The target is a DUF4283 domain-containing protein from Buddleja alternifolia, and the binder is a 126-residue nanobody. The site combines an exposed strand, the turn and strand that follow it, and the face of a neighboring helix. All structures and binding outcomes here are computed rather than measured.

Target sequence: MRVLKSNPDFDPKDESPILPIWIKVLGLKPYWFHRQFLFHVASLIGKPLKLDEATTEIANPVMARICVEINILERLQQEIPVQVGDKICTLKIQYEGIS

Starting nanobody: QVQLVESGGGLVQAGGSLRLSCAVSGRTSSIGLMGWFRQAPGKEREFVAGIRWSGRSSYVADSAKGRFTISRDNAKNSVYLQMDSLKPEDTALYYCAAAPPREFFGVASPRVYDYWGQGTQVTVSS

Predicted structure:
Amino acid sequence: MRVLKSNPDFDPKDESPILPIWIKVLGLKPYWFHRQFLFHVASLIGKPLKLDEATTEIANPVMARICVEINILERLQQEIPVQVGDKICTLKIQYEGIS
Amino acid sequence: QVQLVESGGGLVQAGGSLRLSCAVSGRTSSIGLMGWFRQAPGKEREFVAGIRWSGRSSYVADSAKGRFTISRDNAKNSVYLQMDSLKPEDTALYYCAAAPPREFFGVASPRVYDYWGQGTQVTVSS
Repeated sequence: MRVLKSNPDFDPKDESPILPIWIKVLGLKPYWFHRQFLFHVASLIGKPLKLDEATTEIANPVMARICVEINILERLQQEIPVQVGDKICTLKIQYEGIS
Repeated sequence: QVQLVESGGGLVQAGGSLRLSCAVSGRTSSIGLMGWFRQAPGKEREFVAGIRWSGRSSYVADSAKGRFTISRDNAKNSVYLQMDSLKPEDTALYYCAAAPPREFFGVASPRVYDYWGQGTQVTVSS
């Protein structure tokens, strides 16, 4: 009898595209480097999880590093305009591990 | 308590220009930020540009940067969107929106705008 079974069956693995991703936020003014403000900025991108401890310890930081839960299959914002006081500022977003 | 009325939309050929106007009436002390949004059929509402009611600061989204200019006429309680070098992709219903004075918020998020106009259609033919 010549009937052969096909190759081994694989259960498909469903992997969620919602992942914790570290982001770098640039364009911040030095006095905005506190947790409430940084988490609010991160919430415009995804679900904020935690702040890189080094970010809050730097006396004159130029960027903040924040872990955010993000759906990587959706459009990833490269800039976000935010109103701070009487100005509209542009924040640049870099996603670690994603080109 | 705030009413927004857009005008200036229409049909224009690619490469052409239009100037949209947003007339603001009512309690303007309730306004801190004005925005222009657009919605193409089957798409979500997209931020185009924003300007502080004071006129001191503005932002134009990347999709329109270099082509669109937002401005405010202090005397007329009006906000304008000058649209140059129009493309078929700019075809959409354009909305003017207003947000109250606040210390901080994401300018491009429709959720932060309390007042909306009815929209004016812009159609760019190829």

Numbering runs sequentially along each chain and follows no antibody scheme. In the starting model, CDR3 lies along the target strand, with binder Glu103, Phe105 and Val107 making backbone hydrogen bonds to target Gly85, Gln83 and Pro81, respectively. Binder Phe104 reaches the helix at target Phe37 and His40, while CDR2 covers target Asp86, Lys87 and Ile88. This design is the first running best.

The first round makes Arg56Gly in CDR2, which is predicted to leave the interaction with the target about where it was. The arginine forms a salt bridge with target Asp86, whereas glycine holds no lasting contact. The bridge probably contributes little, as is common when water competes for both charges. The mutation is not kept.

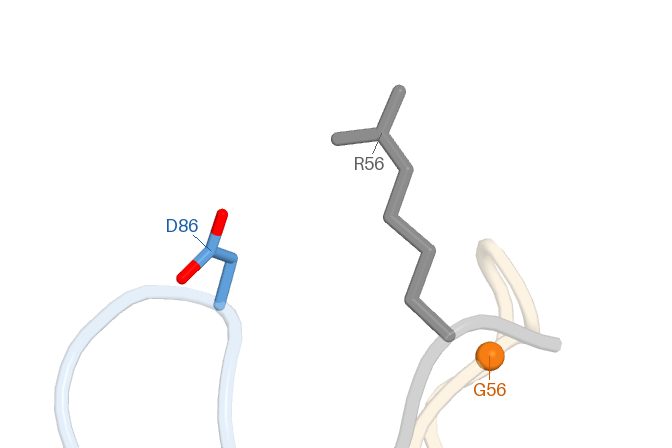
Arg56Gly beside target Asp86, with the old side chain in gray, the new residue in orange and the target in blue. The close-ups each come from a single predicted structure, whose polar contacts are dashed; some don't hold up in repeat predictions, and the text doesn't count them.

The Phe104Ser change in CDR3 seems to hurt predicted binding. The phenyl ring rests against target Phe37, His40, Val82 and Val84, spanning helix and strand, and with serine the nanobody can no longer be placed reliably. A small polar side chain is presumably poor cover for this largely hydrophobic patch.

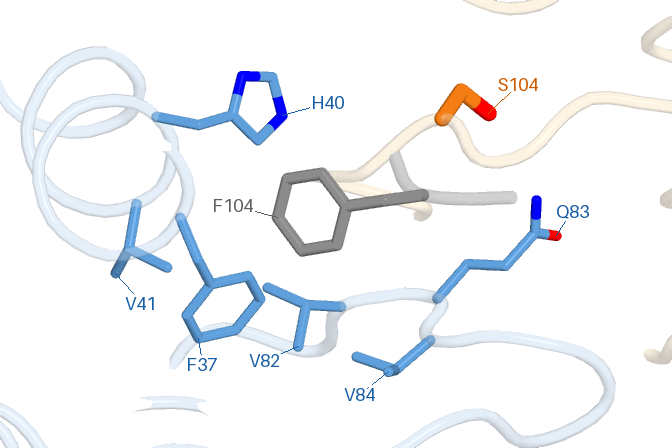
Phe104Ser among target Phe37, His40, Val41, Val82 and Val84.

Modelled binding after Tyr59Val, in CDR2, moves neither up nor down relative to the running best. Valine touches target Pro81 and Ile88 just as tyrosine does, which suggests that a smaller nonpolar group can supply this packing. Tyr59 stays.

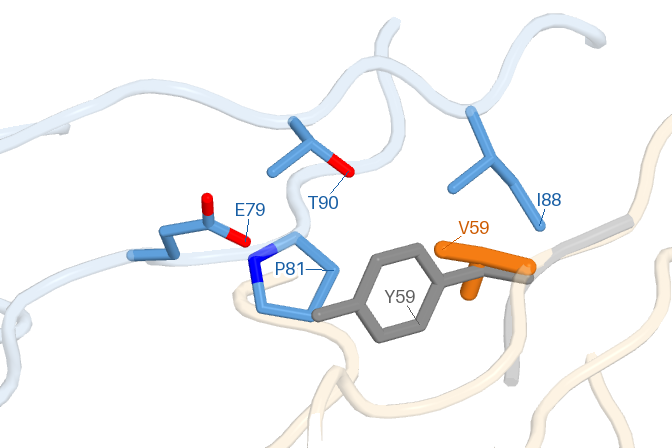
Tyr59Val with target Glu79, Pro81, Ile88 and Thr90.

Given Gly50Asn, the variant is expected to fall short of the running best. This glycine, at the start of CDR2, only grazes target Ile88, and the asparagine variant has no dependable binding geometry. So slight a starting contact does not explain the loss.

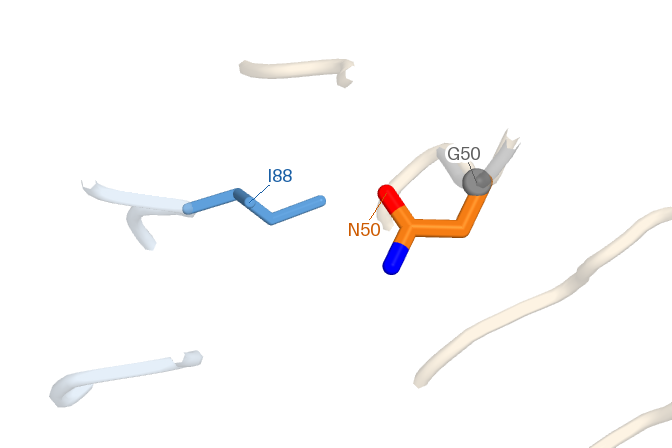
Gly50Asn near target Ile88, with the variant superposed on the earlier design's pose.

The thing to know about Val107Trp is that it weakens the predicted interaction. Besides its backbone bond to target Pro81, this CDR3 valine fits against Pro81, Val82, Gln83 and Ile88. With tryptophan the pose becomes uncertain, plausibly because the bulky indole cannot fit while the two backbones stay close enough to pair.

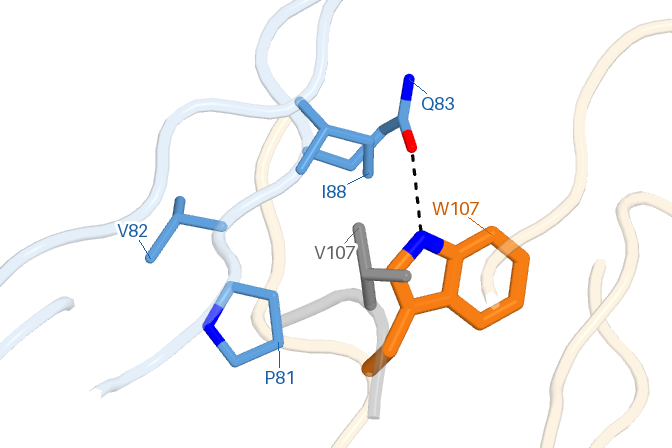
Val107Trp against target Pro81, Val82, Gln83 and Ile88.

Back in CDR2, Ser57Leu also seems to hurt in the model. The serine lies against target Lys87 and hydrogen-bonds to the backbone of Ile88, while the leucine variant finds no convincing placement. Leucine adds bulk and has no side-chain group for that bond, and either could matter.

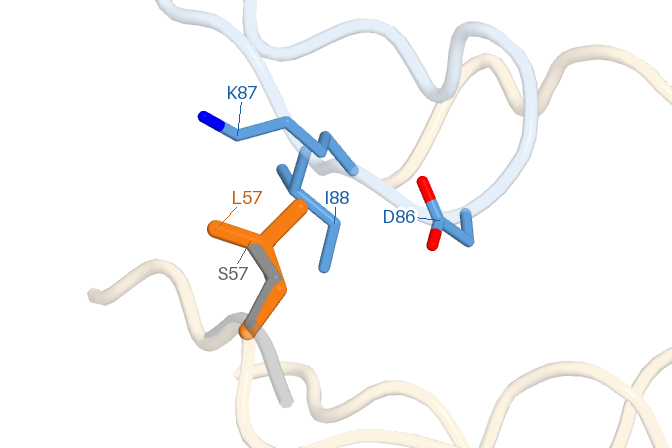
Ser57Leu beside target Asp86, Lys87 and Ile88, with the variant overlaid on the earlier pose.

After Ser57Asp, computed binding holds about level. Aspartate preserves the hydrogen bond to the backbone of target Ile88 and contacts both Lys87 and Ile88. A short, oxygen-bearing side chain appears to be an adequate substitute, although placing a negative charge near the lysine brings no evident gain. Ser57 is retained.

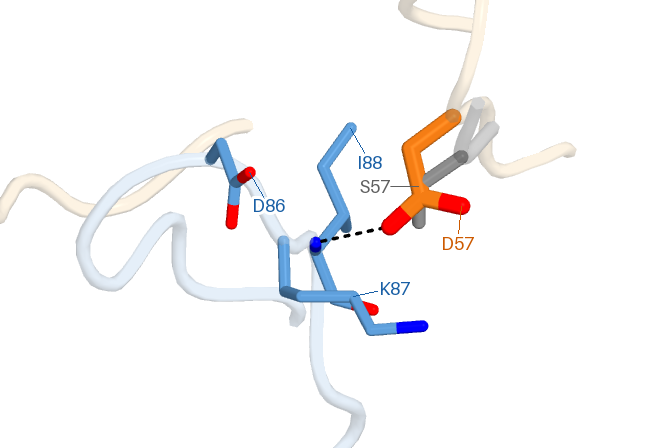
Ser57Asp beside target Asp86, Lys87 and Ile88.

With Ser57Gly, the variant is expected to bind less well than the running best. The hydroxyl that bonds to target Ile88 is gone, and the complex is poorly defined. Since glycine cannot crowd anything, the likely cost is the missing bond, perhaps along with a looser loop.

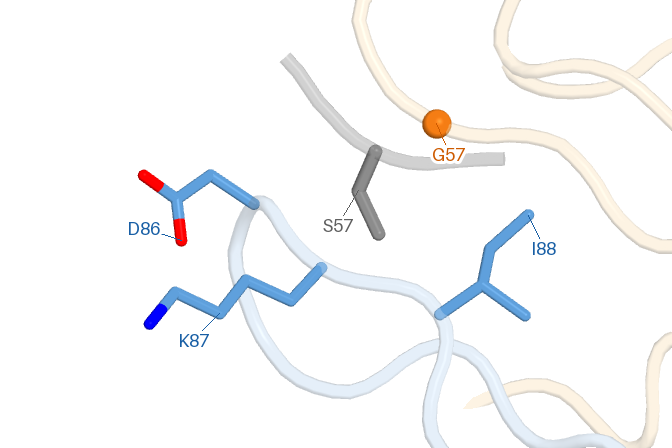
Ser57Gly with target Asp86, Lys87 and Ile88.

The next round makes Phe105Tyr in CDR3, which weakens the modelled interaction. Phenylalanine pairs its backbone with target Gln83 and leans on that same residue, yet one added hydroxyl leaves the docking uncertain. The extra length or polarity may be hard to accommodate, though the contacts do not say which.

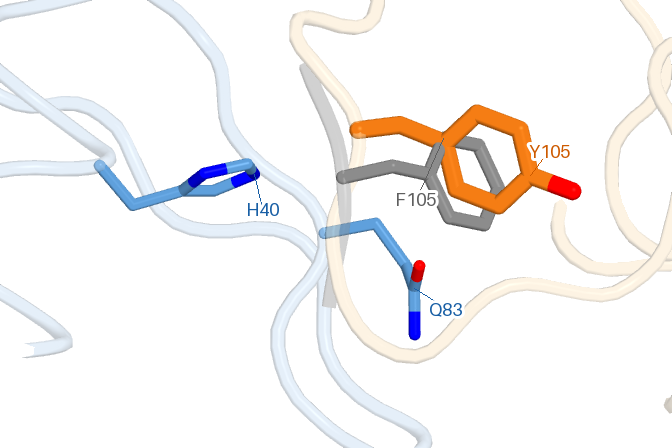
Phe105Tyr near target His40 and Gln83.

The Phe104Val change seems to do little to predicted binding and is not adopted. Valine gives up target Val82 and Val84 but stays on Phe37 and His40, and its backbone gains a hydrogen bond to His40. Set beside the serine result, this suggests that the position needs hydrophobic character more than an aromatic ring.

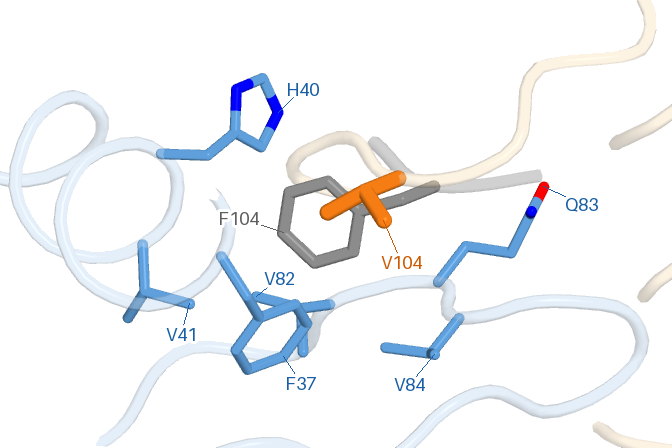
Phe104Val among target Phe37, His40, Val82 and Val84.

Per the model, binding after Ser57Arg moves downward. Serine's contacts with target Lys87 and Ile88 give way to an unresolved pose, possibly because arginine is long and brings a positive charge next to the lysine. Of the residues tried here, only serine and aspartate hold up, and both are short and bond to the target backbone.

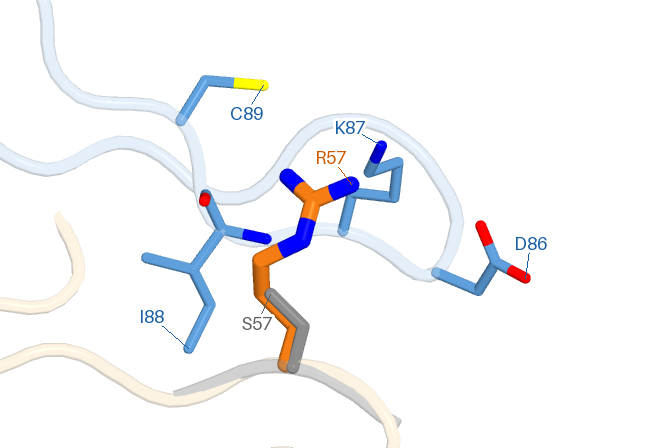
Ser57Arg near target Asp86, Lys87, Ile88 and Cys89, with the variant superposed on the earlier pose.

Given Gly50Glu, the variant is expected to roughly equal the running best. Glycine's faint touch on target Ile88 disappears and glutamate makes no persistent contact, but the surroundings rearrange. Binder Arg52 loses its hydrogen bond to target Gln83 and its packing on Gln83 and Asp86. Meanwhile binder Ser57 bonds to Gln83, and binder Arg102 and Phe104 reach target His40 and Gln36, respectively. These shifts may cancel, though they leave unclear why glutamate is tolerated when asparagine is not. Gly50 stays.

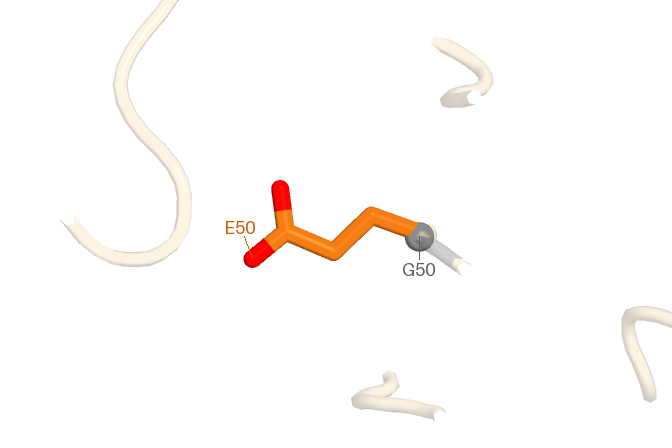
Gly50Glu, with the old binder overlaid on the new pose and no target residue near enough to be drawn.

Leu33Gly, in CDR1, leaves the predicted interaction essentially alone. Leucine only brushes target Gln83 and Ile88, and glycine keeps no regular contact, so there is apparently little to lose. The starting design is still the running best.

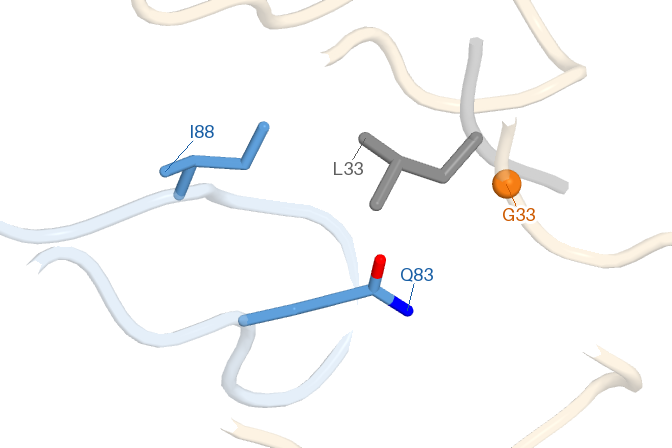
Leu33Gly near target Gln83 and Ile88.

The Phe105Leu change seems to help predicted binding a great deal, and this variant becomes the running best. Leucine makes the same backbone hydrogen bond and packing contact with target Gln83 as phenylalanine, so the contacts do not account for the gain. One reading is that a smaller aliphatic side chain lets CDR3 settle more easily against the strand. That would fit the order at this position, with leucine ahead of phenylalanine and tyrosine behind.

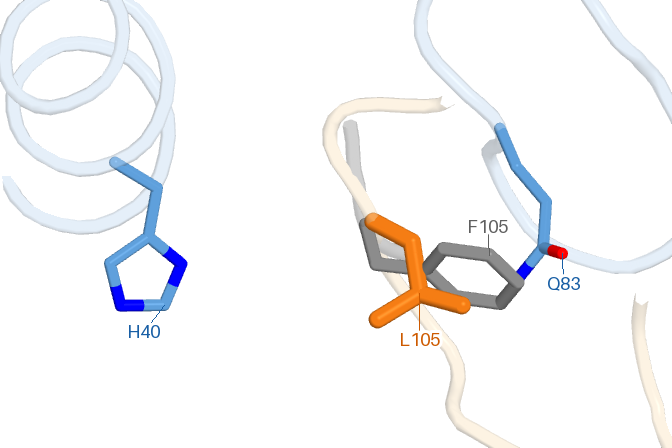
Phe105Leu near target His40 and Gln83.

Computed binding after Gly106Val, made on the Leu105 design, moves upward, and the mutation is carried forward. Glycine scarcely reaches target Leu44 and Pro81, whereas valine sits on the helix at Phe37, His40 and Leu44. It probably fills hydrophobic space that glycine cannot. Its binder neighbor Phe104 gives up the contacts it has in the Leu105 design with target His40, Val41 and Leu44. Farther off, binder Tyr59 gains packing and a hydrogen bond with target Glu79, and framework Lys65 recovers a salt bridge to Glu79 seen in the starting model, so the benefit may be spread across the interface.

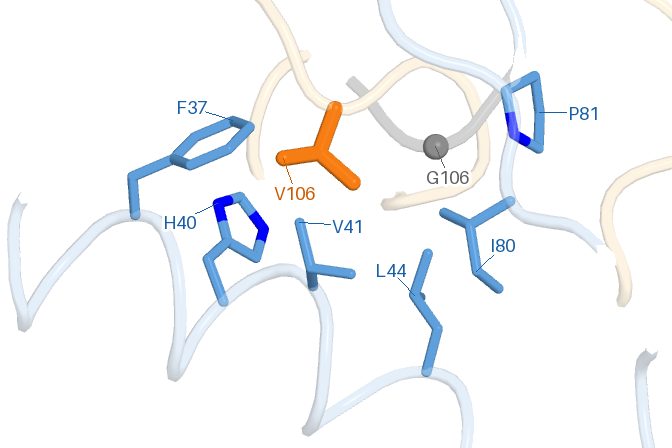
Gly106Val with target Phe37, His40, Val41, Leu44 and Pro81.

With Tyr59Asn, the variant is expected to fall short of this new running best. Tyrosine now hydrogen-bonds to target Glu79 and lies across Glu79, Pro81, Ile88 and Thr90, while asparagine retains only Pro81 and Ile88. It seems too short to span the same surface. New contacts from binder Phe47 to target Pro81 and from binder Ser109 to target Leu44 evidently do not make up the difference.

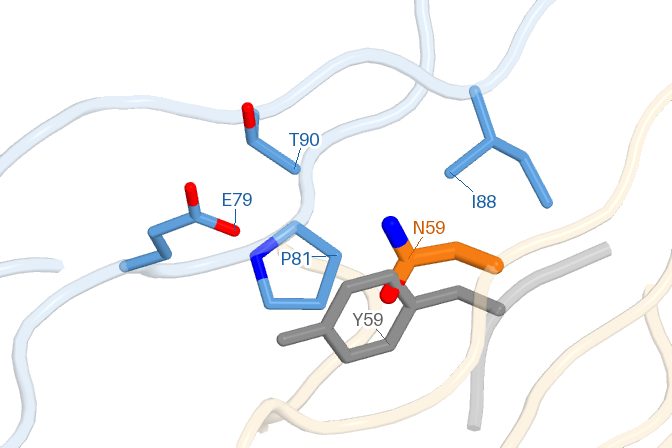
Tyr59Asn with target Glu79, Pro81, Ile88 and Thr90.

The thing to know about Phe104Leu is that it strengthens the predicted interaction, so it joins Leu105 and Val106 in the running best. With Val106 on the helix, the phenylalanine contacts target Trp32 and Val84, and leucine instead contacts Trp32 and Phe37. A flexible, branched side chain may fit better against these two aromatic residues while keeping the hydrophobic character that serine lacks.

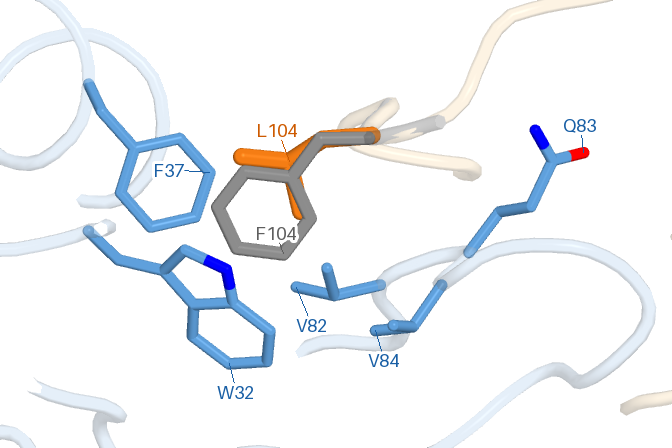
Phe104Leu among target Trp32, Phe37, Val82 and Val84.

The Tyr59Glu change seems to hurt modelled binding and is set aside. Glutamate still touches target Pro81, Ile88 and Thr90, but it replaces the hydrogen bond to target Glu79 with a nearby like charge. Repulsion and the lost bond are the likely costs, despite added contacts from binder Phe47 to target Pro81 and from binder Glu103 to target Trp32.

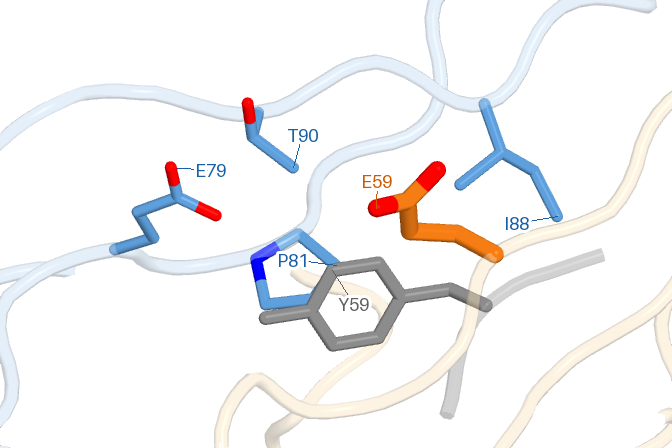
Tyr59Glu with target Glu79, Pro81, Ile88 and Thr90.

The best design overall is Phe104Leu + Phe105Leu + Gly106Val. It is predicted to bind far better than the starting nanobody, and its interface is modelled with confidence.

Final nanobody: QVQLVESGGGLVQAGGSLRLSCAVSGRTSSIGLMGWFRQAPGKEREFVAGIRWSGRSSYVADSAKGRFTISRDNAKNSVYLQMDSLKPEDTALYYCAAAPPRELLVVASPRVYDYWGQGTQVTVSS

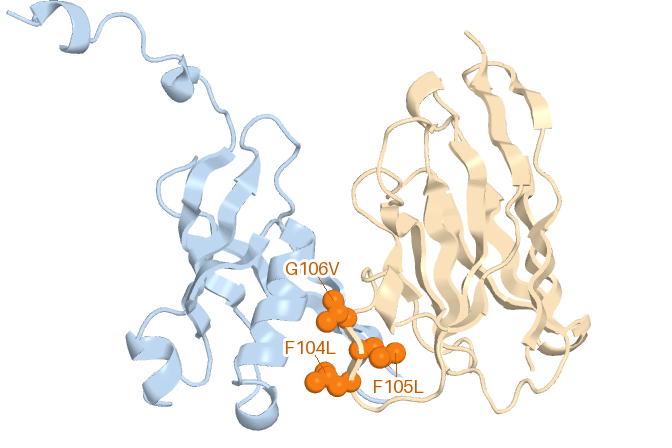
The whole final complex, with the target in pale blue, the binder in pale orange and the side chains of Phe104Leu + Phe105Leu + Gly106Val as orange spheres.

What the predictions favor against this target is a CDR3 that pairs its backbone with target Pro81, Gln83 and Gly85 and carries medium-sized aliphatic side chains at binder positions 104 to 107. Leucine at 105 gives the largest step. Leucine at 104 and valine at 106 together cover target Trp32, Phe37, His40 and Leu44, and valine at 107 fits against the strand. The substitutions to avoid in this stretch are a small polar residue at 104 and larger aromatics at 105 or 107.

In CDR2, the predictions favor a short side chain at binder position 57 that can hydrogen-bond to the backbone of target Ile88, with serine or aspartate preferred to glycine, leucine or arginine. At binder position 59 they favor tyrosine, which covers target Pro81 and Ile88 and bonds to Glu79. Valine matches it in the starting design, where that bond is absent, but asparagine and glutamate fall behind once it has formed. Asparagine at binder position 50 is also best avoided, while the side chains of binder Leu33 and Arg56 appear dispensable, at least in the starting design.